# Side-chain requirements of a minibinder for a RelE/StbE family toxin

The starting design was a 92-residue minibinder that laid its second and fourth helices, and a loop, against a largely helical face of its target, a RelE/StbE family mRNA interferase toxin from an Acidobacteriota type II toxin-antitoxin system. Every structure and binding effect described here was predicted by computation, not measured.

Target sequence: MQLRWTEAAAADLERIADYLLAQSPDRAPDLVKSLYHAPEALLEFPRRGRPGKKTDTRELVLSPLPWIVVYTVRDDVVHVVRILHGAQRWP

Starting binder sequence: SVEERHRREAERIENPLLRKYYNYMFRAVKHYVEGHGVDLEASADRLFDMLDKAEKLLARLLKEGRFPVEAWVEANDIAMDFARDVVAEARR

The two are predicted to dock like this:
Amino acid sequence: MQLRWTEAAAADLERIADYLLAQSPDRAPDLVKSLYHAPEALLEFPRRGRPGKKTDTRELVLSPLPWIVVYTVRDDVVHVVRILHGAQRWP
Amino acid sequence: SVEERHRREAERIENPLLRKYYNYMFRAVKHYVEGHGVDLEASADRLFDMLDKAEKLLARLLKEGRFPVEAWVEANDIAMDFARDVVAEARR
Repeated sequence: MQLRWTEAAAADLERIADYLLAQSPDRAPDLVKSLYHAPEALLEFPRRGRPGKKTDTRELVLSPLPWIVVYTVRDDVVHVVRILHGAQRWP
Repeated sequence: SVEERHRREAERIENPLLRKYYNYMFRAVKHYVEGHGVDLEASADRLFDMLDKAEKLLARLLKEGRFPVEAWVEANDIAMDFARDVVAEARR
């Protein structure tokens, strides 16, 4: 089982990193690192997330953090599609 | 001062993306060390030696095609290890 980041998900994490560094420079690196590594939990249990709003997607809720990992599973690869704030509309 | 030296070193970095993450690493270290009541000025030479190494790693990873935030997470580990070491040394 492999983990792959799409360009969209990487861009989402970069936007989140910019926001967190502006708000809490001392805590932001650890939070961004946690968000970056959070999808790794899916490698053992890829169906851990709930069914997503878009067909063939799943959502890993990162409670108590306000972010959700949107992902797909295909051919033993977990694709991280988006990282969204819980109030954010998607698709 | 470390702030003045930071500005000089950052100005030498022509790539705006590389400079952005260089600035993030400096700010993260400064906030961590000073947040623990430790004077970062005492470690200025070591700080900028570390930032130089972290910046070179970041530049190499970007050249290899890594996503910018992914490269930064890896490079920032070096910066935060330094910050933790500085605080630990001050406690002795």

Residues below belong to the binder unless assigned to the target. On helix 2, K20 formed salt bridges with target E14 and D18, Y21 and Y24 hydrogen-bonded to those respective acids, and H31 rested on target P25 and D26. In the loop, F67 lay against target W5 and A10. On helix 4, V69 met target L13, and W72 covered target A17, L21 and V32. E70 hydrogen-bonded to target Y36, while V73 and D77 engaged target K33.

## The start of helix 4 and the face of helix 2

Changing V to Y at position 69 was predicted to be highly detrimental to binding relative to the starting design. Valine had fitted against target L13, and the variant had no reliable bound pose. A large aromatic ring may not fit where the compact branched side chain sat.

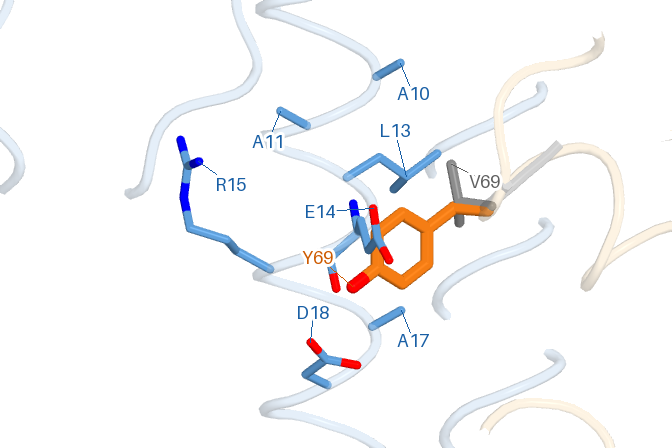
V to Y at position 69, overlaid on the earlier pose, with the old side chain in gray, the new in orange and target residues, including A10, L13 and E14, in blue. Here and below, any dashes link polar atoms that lie close in one sampled model; the text goes by what most predictions agree on, which may be fewer bonds.

The binder was next altered by Y to K at position 21 together with V to Y at position 69, and its modelled grip loosened. Lysine could in principle replace the tyrosine's hydrogen bond to target E14 with a salt bridge. The penalty was smaller than with Y69 alone, but no dependable pose showed why.

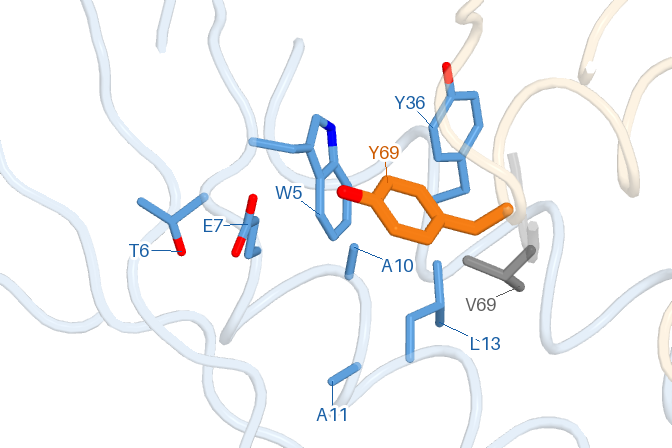
V to Y at position 69, overlaid on the earlier pose near target A10, L13 and Y36.

Predicted affinity for the variant with L to F at position 17 and H to W at position 31 went down. L17 had grazed target E14, and H31 had lain on target P25 and D26. Both edits added bulk, but the complex was too uncertain to implicate either.

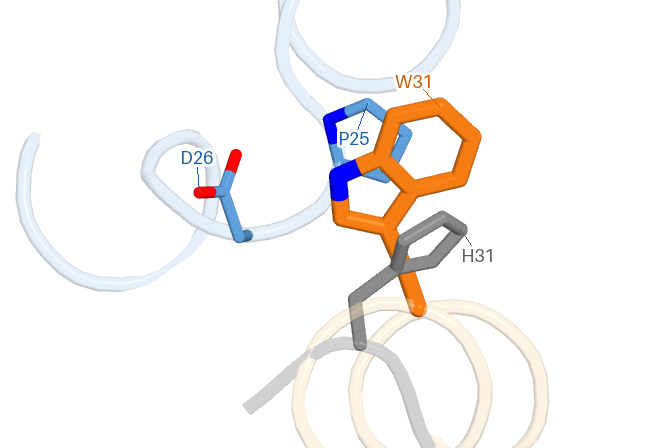
H to W at position 31, beside target P25 and D26.

For A to K at position 28, the prediction was greatly reduced binding. Alanine had sat just within reach of target P25 and P29, and the variant could not be placed with confidence. A long, charged side chain probably suited the narrow space beside these prolines poorly.

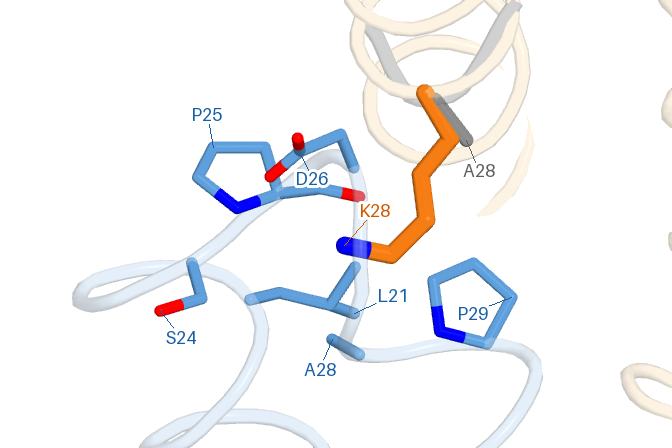
A to K at position 28, overlaid on the earlier pose near target P25 and P29.

With K to Y at position 20, V to R at position 69 and N to I at position 76, computed binding was sharply down. The edits removed the charge paired with target E14 and D18, put a charge beside nonpolar target L13, and replaced an amide near target P29. No clear pose emerged, and their effects could not be separated.

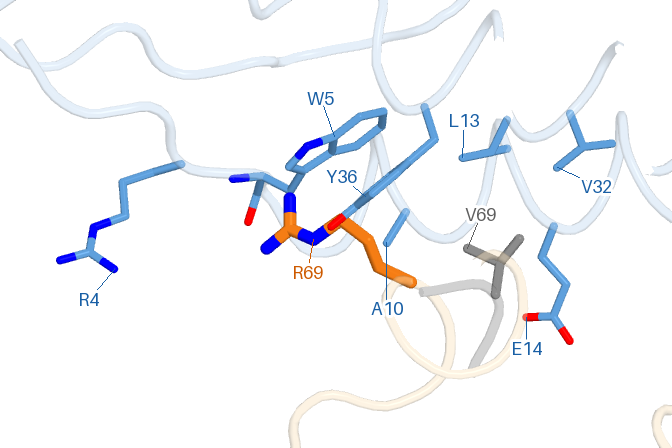
V to R at position 69, overlaid on the earlier pose near target A10, L13 and Y36.

Given K to E at position 20 and F to S at position 67, the variant was expected to bind far less well than the starting design, still the best design so far. Its placement was unresolved. Glutamate would plausibly repel target E14 and D18, while serine could hardly replace a ring against target W5 and A10.

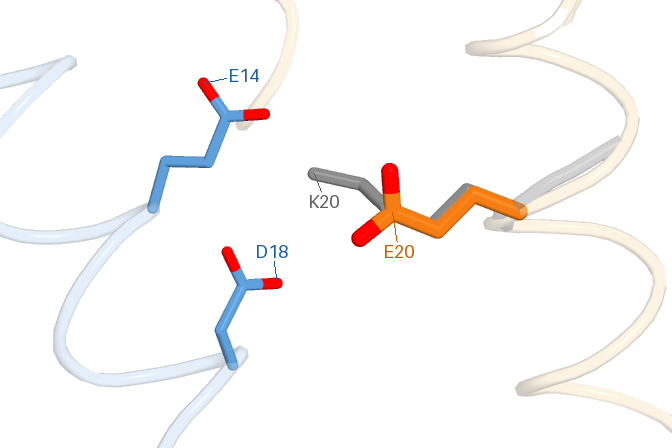
K to E at position 20, overlaid on the earlier pose near target E14 and D18.

## Around target P29 and the binder's loop

The combination of A to S at position 28, N to S at position 76 and D to S at position 85 was predicted to be highly beneficial for binding, and all three were carried forward. S28 hydrogen-bonded to the backbone of target P25 and settled against target P29, suggesting that a small hydroxyl group suited this space. S76, like the asparagine, only brushed target P29, and position 85 made no lasting contact before or after. Elsewhere, R84 gained a salt bridge with target D30 and V73 reached target Y36. No single edit could be credited.

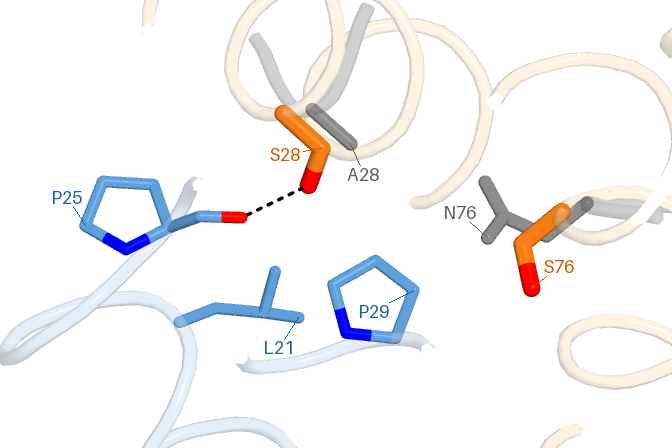
A to S at position 28 and N to S at position 76, with target L21, P25 and P29.

This new best design was altered by F to D at position 67, which greatly loosened its predicted grip. The ring had covered target W5, E7 and A10, and no trustworthy pose remained without it. Aspartate probably sacrificed nonpolar contact while bringing a like charge toward target E7.

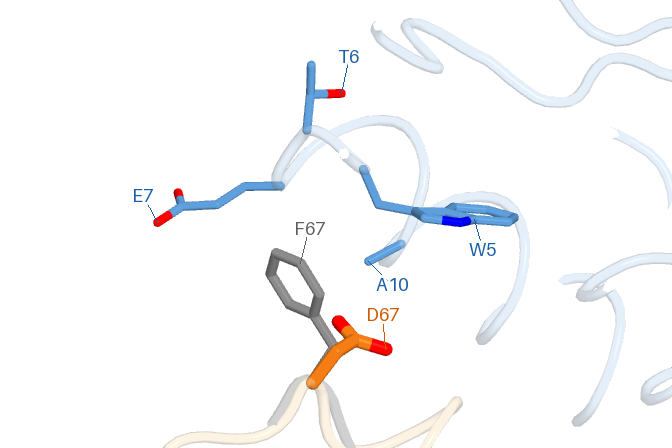
F to D at position 67, overlaid on the earlier pose near target W5, E7 and A10.

Predicted affinity for the variant with H to S at position 31, Y to R at position 32 and V to Q at position 73 fell. S31 still touched target P25 and D26. Whereas Y32 had skimmed target D26, R32 hydrogen-bonded to its backbone and paired with target D30, but R84 lost its own bridge to that acid. Q73 stayed on target K33 and exchanged contact with target Y36 for a hydrogen bond to target H37. The new polar contacts may have been worth less than those they displaced.

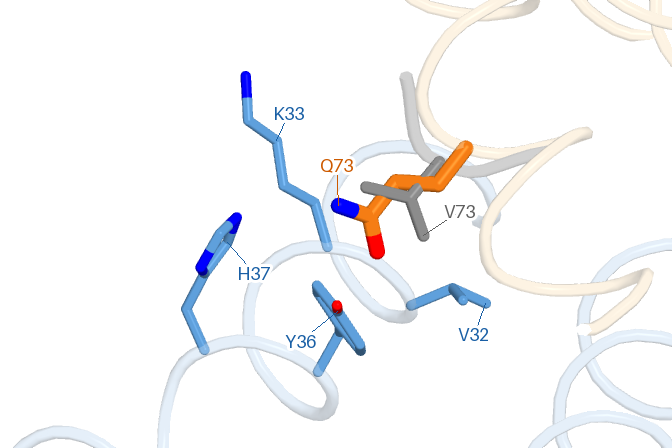
V to Q at position 73, with target K33, Y36 and H37.

## The target's acidic patch and its flanks

For K to Y at position 20, Y to H at position 21 and W to F at position 72, the prediction was much weaker binding. K20 and Y21 had held the target's E14 and D18 patch, and W72 had spanned target L21, P29 and V32. Loss of the positive charge may have contributed, although no reliable pose confirmed this.

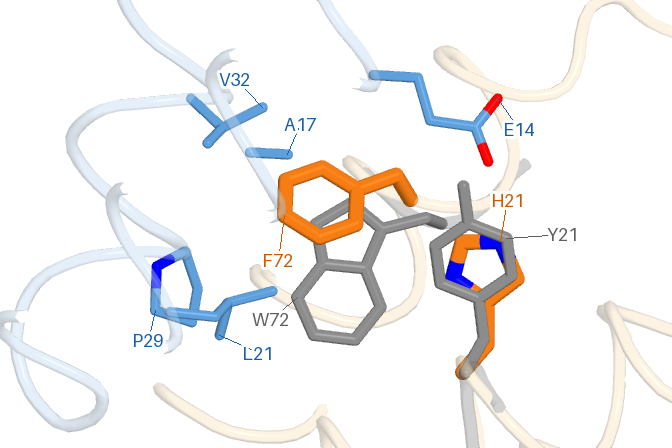
W to F at position 72 and Y to H at position 21, overlaid on the earlier pose near target E14, L21 and V32.

With Y to E at position 21, F to I at position 67 and S to Q at position 76, computed binding dropped steeply. The binder's position became uncertain. An acid replacing the hydrogen-bond donor to target E14, loss of the ring on target W5, or extra length near target P29 could each have been responsible.

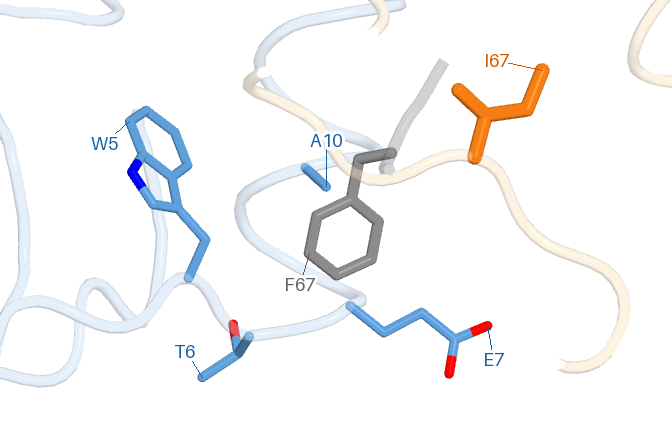
F to I at position 67, with target W5, T6, E7 and A10.

Given K to L at position 20 and R to K at position 27, the variant was expected to fall far short of the best design so far in binding. No convincing complex was obtained. R27 had only skirted target L21, A22 and P25, and lysine kept its charge, so leucine's inability to pair with target E14 and D18 seemed the likelier cause.

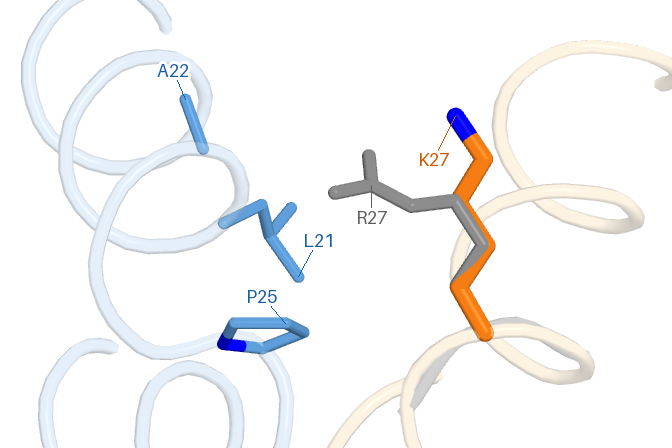
R to K at position 27, overlaid on the earlier pose near target L21, A22 and P25.

## The nonpolar centre and its rim

Changing R to V at position 27 was predicted to benefit binding, and the edit was kept. Valine nestled against target P25, which arginine had hardly reached, while Y24 gained close contact with target D18 and W72 with target A17. A short nonpolar side chain apparently matched the proline ring better and may have let its neighbours settle.

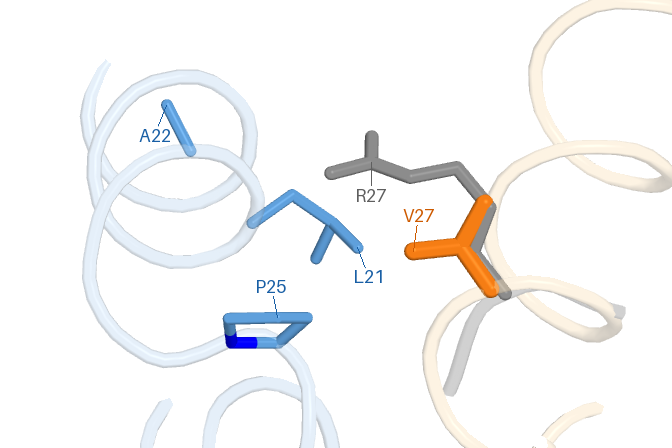
R to V at position 27, with target L21, A22 and P25.

The binder was then altered by W to L at position 72 and D to S at position 77. Its modelled grip tightened, and both edits were retained. Tryptophan had touched target A17, L21, P29 and V32, whereas leucine kept only the last. S77 lay against target K33 without the former salt bridge. Helix 2 gained packing, with Y21 on target E14, Y24 on target P29 and V27 on target L21, although K20 lost its bridge to target E14 and Y24 its contacts with target D18. The smaller side chains may have allowed a better overall fit, but neither edit was tested alone.

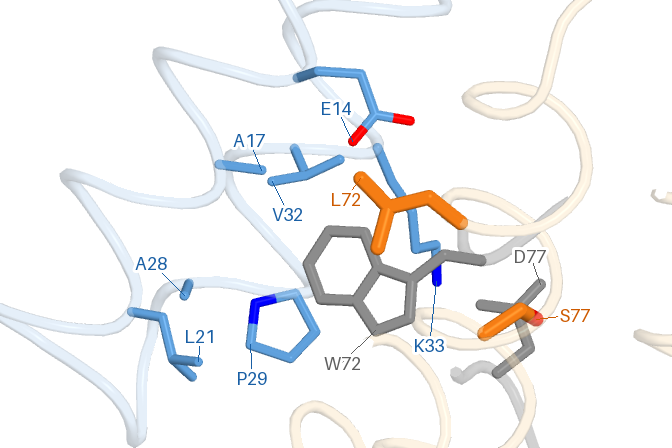
W to L at position 72 and D to S at position 77, with target L21, P29, V32 and K33.

Predicted affinity for the variant with Y to L at position 24 and L to W at position 72 stayed about the same, and the edits were not adopted. L24 kept target L21 but gave up target P29, while W72 covered both in place of target V32. S28 and E70 regained hydrogen bonds to the target as Y21 lost packing on target E14. One large ring at either position may have served a similar purpose.

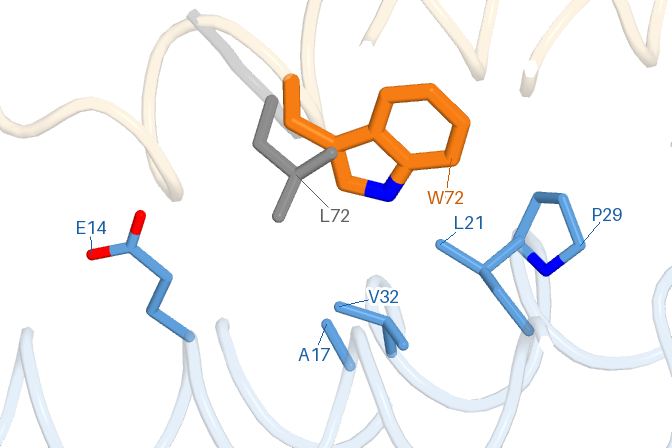
L to W at position 72, with target L21, P29 and V32.

For H to F at position 31, F to Y at position 67 and E to L at position 70, the prediction was reduced binding. F31 and Y67 preserved their predecessors' contacts, Y67 added a hydrogen bond to the backbone of target E7, and L70 met target Y36 more fully than glutamate had. K20 regained target E14 and Y24 engaged target A17, but V69 lost a backbone hydrogen bond with target E14 and L72 left target V32. These mixed changes did not clearly explain the result.

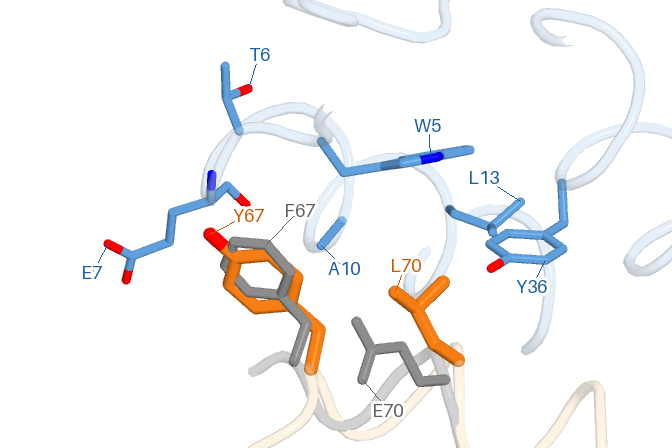
F to Y at position 67 and E to L at position 70, with target W5, E7, A10 and Y36.

## The interface as a whole

The best design overall combined R to V at position 27, A to S at position 28, W to L at position 72, N to S at position 76, and D to S at positions 77 and 85. It was predicted to bind far better than the starting design, with a confidently modelled interface.

Final binder sequence: SVEERHRREAERIENPLLRKYYNYMFVSVKHYVEGHGVDLEASADRLFDMLDKAEKLLARLLKEGRFPVEALVEASSIAMDFARSVVAEARR

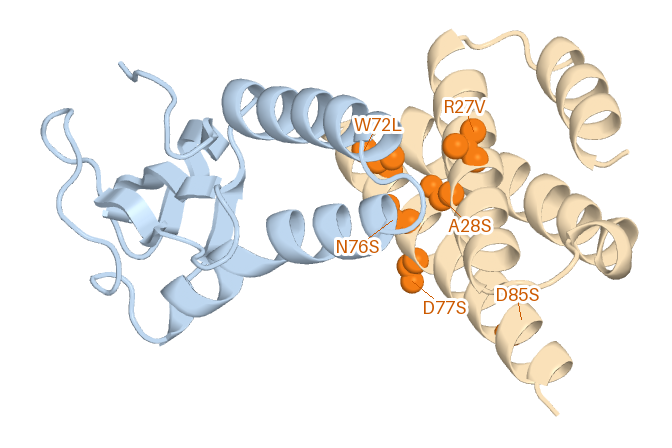
The final complex, with the target in pale blue, the binder in pale orange and side chains that differ from the start as orange spheres.

The predictions favored a nonpolar centre with complementary charges at its edges. F67 covered the target from W5 to A10, while V69, L72 and V73 offered aliphatic surfaces to target L13, V32 and Y36. Y24 and V27 met target L21, and M80 joined the small serines at positions 28 and 76 around target P29. At the edges, K20 paired with target D18, Y21 hydrogen-bonded to target E14, and R84 paired with target D30.

Single edits argued for valine over arginine at position 27, and against lysine at 28, aspartate at 67 and tyrosine at 69. Every variant that replaced K20, Y21 or H31 also fared worse, though always alongside other edits. Overall, the predictions favored keeping the loop's phenylalanine and the partners of the target's acids, with compact side chains facing its prolines, over adding bulk or gaining polar bonds at the expense of existing contacts.